# Shaping an antibody against a Pectobacterium antitoxin

The binder covers a surface of helices and loops, where leucines and aromatic rings lie among charged side chains, on an MbcA/ParS/Xre antitoxin family protein from Pectobacterium.

Target, possibly a single domain: MLSQVGNAAYAIEQAVALCEGDVSLAERWLSEPNRALEWKTPAEMLSSQSGIDEVLRLIKQLQHGVYR

Starting antibody Fv: VH: QITLKESGPTLVKPTQTLTLTCTVSGFSLTSYDIHWIRQPPGKALEWLGVIGYDGDTDYNAAFMSRLTITKDNSKNQVVLTMNNMDPVDTATYYCARLLRATQTFAYWGQGTLVTVSS VL: DIQMTQSPSSLSASVGDRVTITCKASQDIEKFLAWYQQKPGKAPKLLIYDAKNRMTGVPDRFSGSGYGTDFTFTISSLQPEDIATYFCQQYEYSEYTFGQGTKLEIK

The two are predicted to dock like this:
């Protein structure tokens, strides 16, 4: 259970937006190890403010193209 | 609803320049990159290049000497220009967009077959 | 440039059969491997990303596995509508490359 619901909830909303509204894809994305997070899952990062900030930064990078 | 559609000539003579237009809807070209990918009949897909949301381009080294991708954000159009066409360039040409979360080609146009012959 | 080699190049199977297609990368691409289905005259359809994850709406008879250089795509029980060409794509490196495809037919 996340003690900082507003910040974690916002990150979850942004993950759903990254998946273009596909909630099932977003749940998968949050639960899978991600190389940009040193193979931690986005979901496990959401238990701290610094982890939330890292997940939000990753989402922003993905929104602006990976090839750069 | 996200759509991409390629348009342009279906027959081009050797040495001529091919110009294809990808018209998009359901998203903004100021926010998403557009890729061009082609498929010669019965052969593997070949990635040609990309134009970024910001207008920067990156091209497959094999094609970069004769390939240009441009866009007009206000018209929702991306244009592929390929010089000096040859019969080996006969292929179906696609424009495509990534799904950001997976970084994979989830959205494709229907494709347009371009035949290069005399 | 990363070469993606599929085998077999074609295969014929009966409805209900288990079908397996392999894809080998010339370099380590970690998990960054996608599988596409392409029916004649149509654009490719993305089925699987990150080697094993099905896209939403893709039937669970389609599965993938692998990491690094060796990847496998499986159809657990072949259906008539699965007639298509299947191919892999690496996206670890920016000049994306695709396998040559496996043409699947029903006998």

Binder residues are marked HC (heavy chain) or LC (light chain), and unmarked residues belong to the target. Numbering runs sequentially along each chain, following no antibody scheme. Every structure and binding effect here is a computed estimate, not a measurement. Each variant is compared with its parent, the best design so far.

## 1. HC A101R

HC Ala101, in CDR-H3, nestles against Leu18 and Cys19. Is any binding penalty predicted for arginine? Yes, a large one, and the parent stays. The arginine cannot be placed reliably; a long, charged side chain probably fits this nonpolar spot poorly.

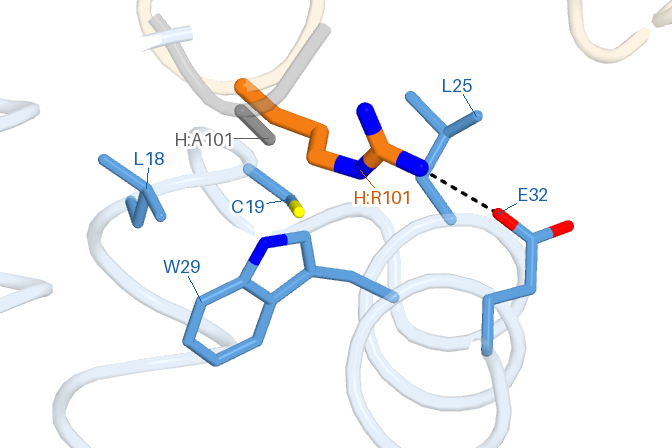
HC A101R near Leu18, Cys19 and Trp29, with the old side chain gray, the new one orange and target residues blue. Only one of the repeated predictions is pictured each time, with dashes for its possible hydrogen bonds; only those that persist from model to model count as bonds in the text.

## 2. HC S31D/G52R

HC Ser31 in CDR-H1 grazes Gln63, while HC Gly52 in CDR-H2 hydrogen-bonds to Tyr67 through its backbone. Would this variant bind any differently? Yes, more strongly by prediction, and it becomes the parent.

HC Asp31 still only grazes Gln63. HC Arg52 lies against Arg68 despite their like charges, HC Asp54 loses its salt bridge to Arg68, and HC Val50 leaves Tyr67. These contacts do not explain the gain, and neither substitution can be credited alone.

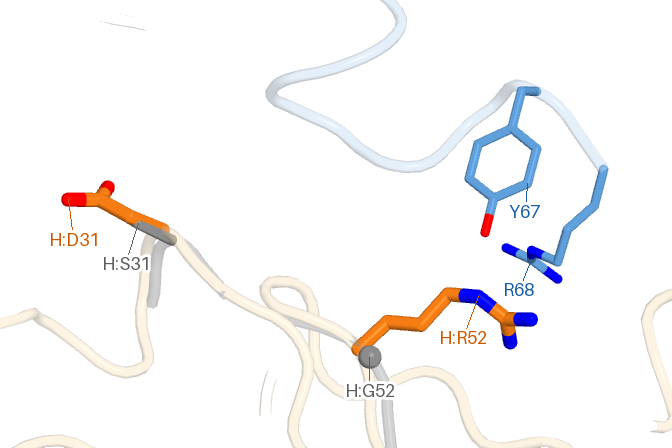
HC S31D/G52R, with Tyr67 and Arg68.

## 3. HC L99E

HC Leu99, in CDR-H3, rests on Glu20 and Leu25. Is glutamate harmful or helpful? Neither, the prediction suggests, so the parent stays. HC Glu99 keeps the Leu25 contact but sits near the like-charged Glu20, which trades HC Tyr107 for HC Tyr32. That rearrangement may offset the repulsion.

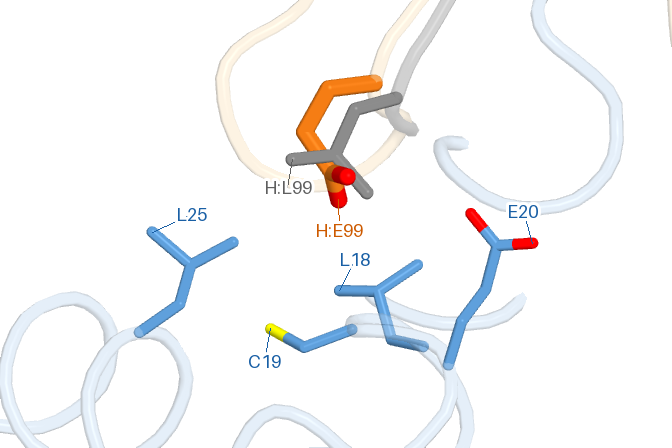
HC L99E, with Glu20 and Leu25.

## 4. LC F32D

LC Phe32, in CDR-L1, leans on Arg35. How would binding shift with aspartate? It is predicted to hold level, and the substitution is dropped. LC Asp32 forms a salt bridge with Arg68, while HC Asp33 and HC His35 gain hydrogen bonds to Tyr67, perhaps balancing the lost packing.

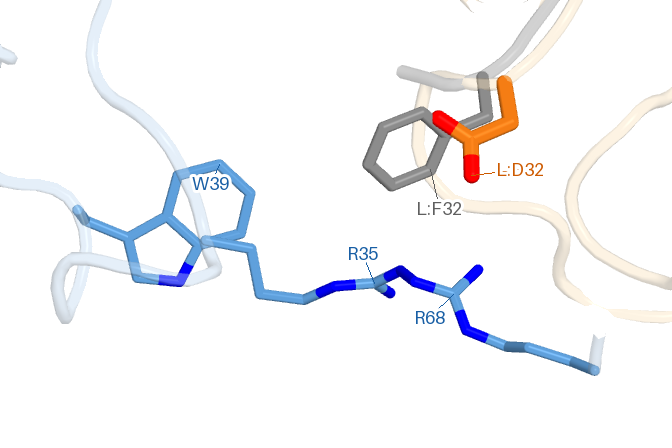
LC F32D, with Arg35, Trp39 and Arg68.

## 5. LC E30P

LC Glu30, in CDR-L1, lies along Arg35 and forms a salt bridge with it. What happens to predicted binding with proline? It stays put, as does the parent. Proline hardly reaches Arg35, so this bridge seems dispensable, possibly because LC Glu92 also pairs with that arginine.

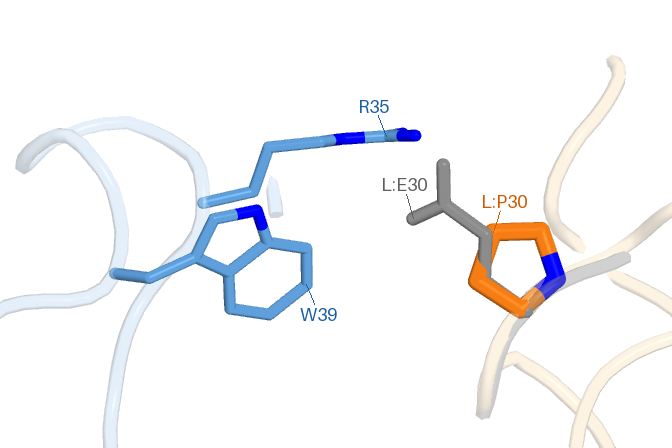
LC E30P, with Arg35 and Trp39.

## 6. HC L99I/LC E92T

HC Leu99 contacts Glu20 and Leu25, and LC Glu92 in CDR-L3 pairs with Arg35. Any penalty for replacing both? Yes, modelled binding weakens, and neither substitution is kept.

HC Ile99 retains only Leu25, and LC Thr92 just brushes Arg35. New contacts elsewhere with Trp29 and Trp39 apparently fail to compensate. The lost salt bridge, isoleucine's different branching, or both could be responsible.

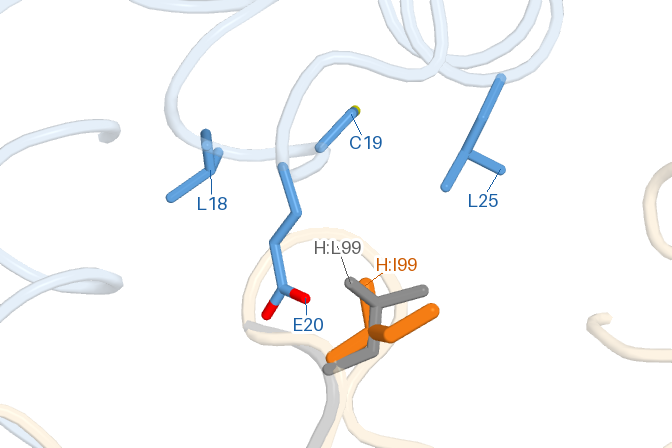
HC L99I, with Cys19, Glu20 and Leu25.

## 7. LC Y49N/T56Q

Framework residue LC Tyr49 covers Leu25 and hydrogen-bonds to Arg28, while LC Thr56 in CDR-L2 hydrogen-bonds to Asp22. Would the variant bind differently? Yes, it is expected to bind more weakly, so the parent stays.

LC Asn49 makes no lasting contact, and LC Gln56 scarcely meets Asp22. Losing the ring or the threonine's bond could each be costly, but the effects are not separated.

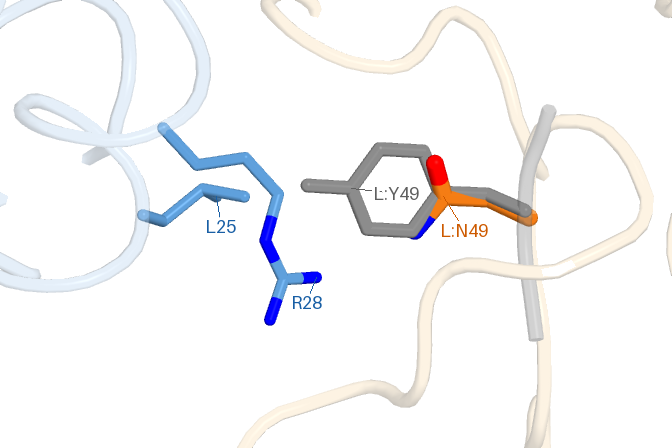
LC Y49N, with Leu25 and Arg28.

## 8. LC K31I

LC Lys31, in CDR-L1, hydrogen-bonds to the Pro33 backbone and lies against Trp39. Is isoleucine harmful or helpful? Helpful, by prediction, and the variant becomes the parent.

Isoleucine keeps the Trp39 contact, although the Pro33 bond disappears, as does the bond from LC Tyr49 to Arg28. A compact nonpolar side chain may suit the tryptophan ring better than a flexible, charged one.

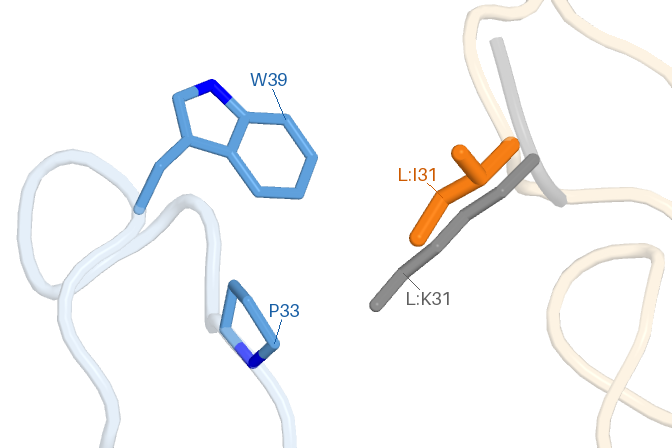
LC K31I, with Pro33 and Trp39.

## 9. HC R52S

In this parent, HC Arg52 only skims Gly65. How would computed binding shift with serine? It would hardly move, so arginine remains. Serine finds no consistent partner, which suggests that the arginine side chain contributes little in this setting.

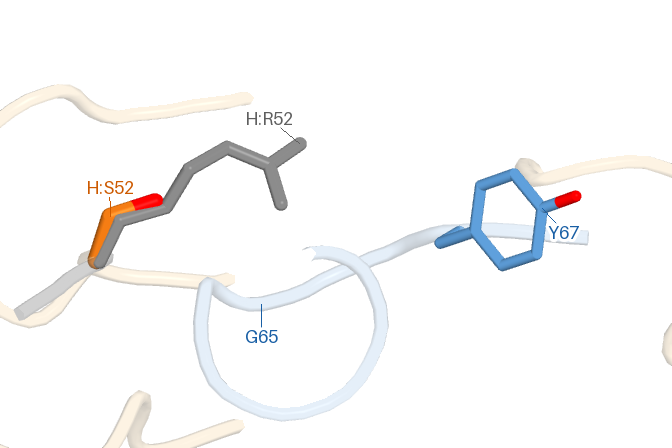
HC R52S, with Gly65 and Tyr67.

## 10. HC D33G/A101M

HC Asp33 in CDR-H1 lightly touches Gly65, and HC Ala101 sits on Leu18 and Cys19. What happens to predicted binding when both change? It falls sharply, and the pair is discarded.

HC Gly33 has no stable contact. HC Met101 keeps the alanine's partners, adding Trp29 and a backbone hydrogen bond with Leu18, but HC Leu99 leaves Leu25 and HC Gln103 leaves Tyr67. Methionine's bulk may displace CDR-H3, and glycine may loosen CDR-H1.

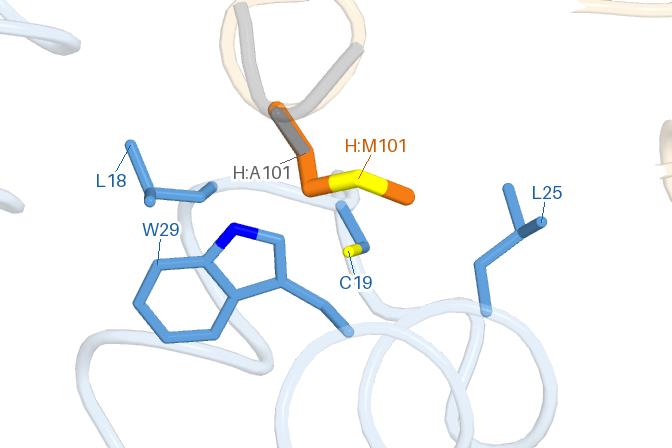
HC A101M, with Leu18, Cys19, Leu25 and Trp29.

## 11. LC N53E

LC Asn53, in CDR-L2, rests against Arg28. Does glutamate bring a binding penalty? Yes, a predicted one, so the parent stays. LC Glu53 gains a salt bridge with Arg28 but also presses against Glu32, where repulsion plausibly outweighs the new attraction.

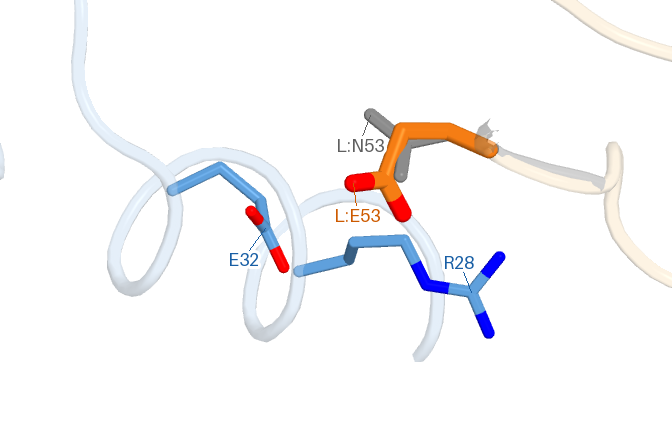
LC N53E, with Arg28 and Glu32.

## 12. HC A101M

HC Ala101, against Leu18 and Cys19, now changes alone. Would this variant bind differently from the parent? Yes, more weakly in the prediction, and alanine is kept.

Methionine again adds Trp29 and the Leu18 backbone bond, while HC Leu99 loses Leu25 and HC Tyr107 loses its bond to Glu20. Together with the arginine result, this implies limited room. The drop is smaller than in variant 10, so HC D33G probably added harm there.

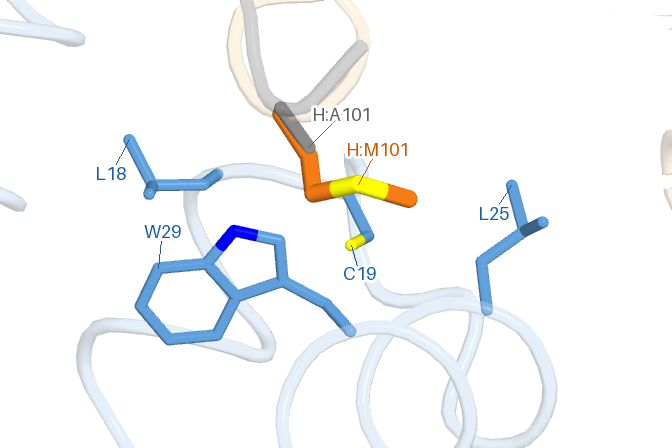
HC A101M, beside Leu18, Cys19, Leu25 and Trp29.

## 13. LC S94Y

LC Ser94, in CDR-L3, has no regular partner on the target. Is tyrosine harmful or helpful? Apparently neither: computed binding is similar, and serine stays. The ring finds no partner either, so this position probably lies outside the working interface.

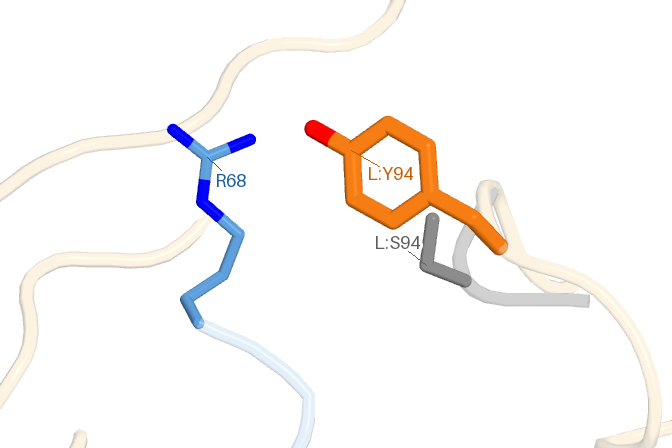
LC S94Y, with Arg68.

## 14. HC R100Q

HC Arg100, in CDR-H3, lies across Leu62 and Gln63 and hydrogen-bonds to the Gln63 backbone. How would binding shift with glutamine? It is predicted to strengthen, making this the parent.

HC Gln100 preserves both interactions with Gln63 but leaves Leu62. Nearby, HC Gln103 gives up Tyr67 and bonds to the Leu62 backbone. The shorter, neutral side chain may let the loop settle against this helix end.

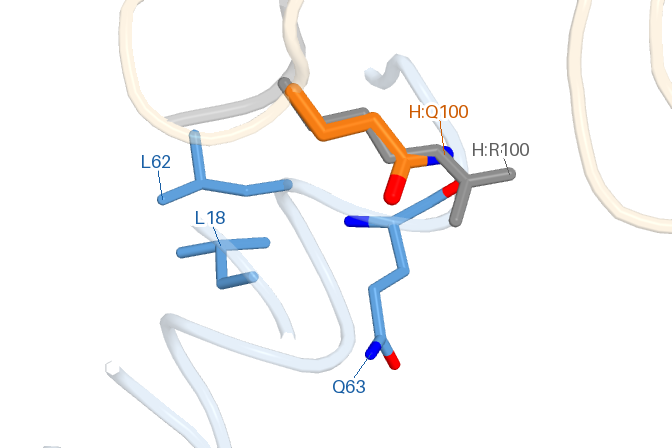
HC R100Q, with Leu18, Leu62 and Gln63.

## 15. HC R97P/LC N53Y

HC Arg97 in CDR-H3 forms a salt bridge with Glu20, while LC Asn53 now just brushes Arg28 and Glu32. What happens to modelled binding when both are replaced? It drops steeply, and the parent stays.

LC Tyr53 meets Glu32, but HC Pro97 loses the bridge. Although HC Ile2 and HC Tyr32 pick up Glu20, CDR-H3 sheds contacts with Cys19, Leu25 and the Leu62 backbone. Proline may distort the loop, though its effect is not isolated from the tyrosine's.

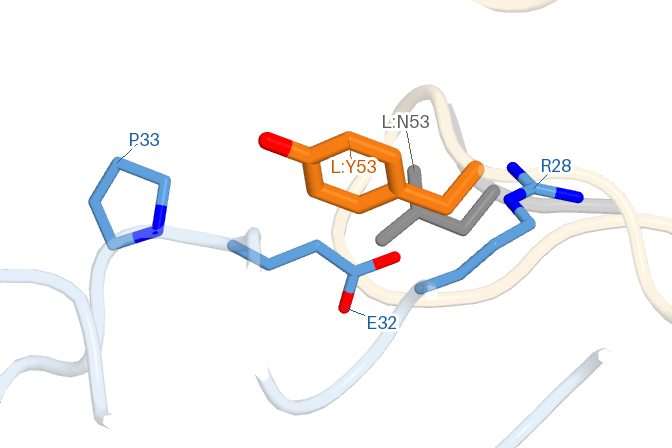
LC N53Y, with Arg28, Glu32 and Pro33.

## What the target wants

The best design is variant 14, carrying HC S31D/G52R/R100Q and LC K31I. It is predicted to bind far better than the start, with a confidently modelled interface.

Final sequence: VH: QITLKESGPTLVKPTQTLTLTCTVSGFSLTDYDIHWIRQPPGKALEWLGVIRYDGDTDYNAAFMSRLTITKDNSKNQVVLTMNNMDPVDTATYYCARLLQATQTFAYWGQGTLVTVSS VL: DIQMTQSPSSLSASVGDRVTITCKASQDIEIFLAWYQQKPGKAPKLLIYDAKNRMTGVPDRFSGSGYGTDFTFTISSLQPEDIATYFCQQYEYSEYTFGQGTKLEIK

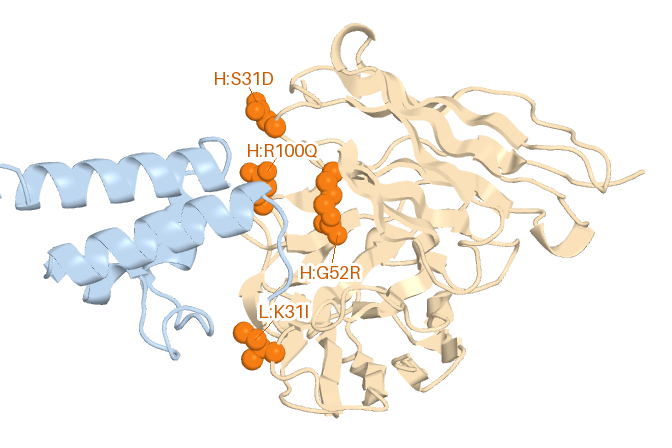
The final complex, with the target pale blue, the binder pale orange and side chains that differ from the start as orange spheres.

The predictions favor an interface built around CDR-H3: a small residue at HC 101 against Leu18 and Cys19, glutamines at HC 100 and HC 103 bonding to the Gln63 and Leu62 backbones, and probably HC Arg97 paired with Glu20.

On the light chain, they favor nonpolar isoleucine at LC 31 against Trp39. Aromatic LC Tyr49 on Leu25, hydrogen-bonding LC Thr56 at Asp22 and acidic LC Glu92 at Arg35 look worth keeping, though each was changed only as part of a pair.

They disfavor bulk at HC 101, negative charge at LC 53 beside Glu32 and, less certainly, glycine at HC 33 or proline at HC 97. An added contact seems to count for little here if it unsettles its neighbors.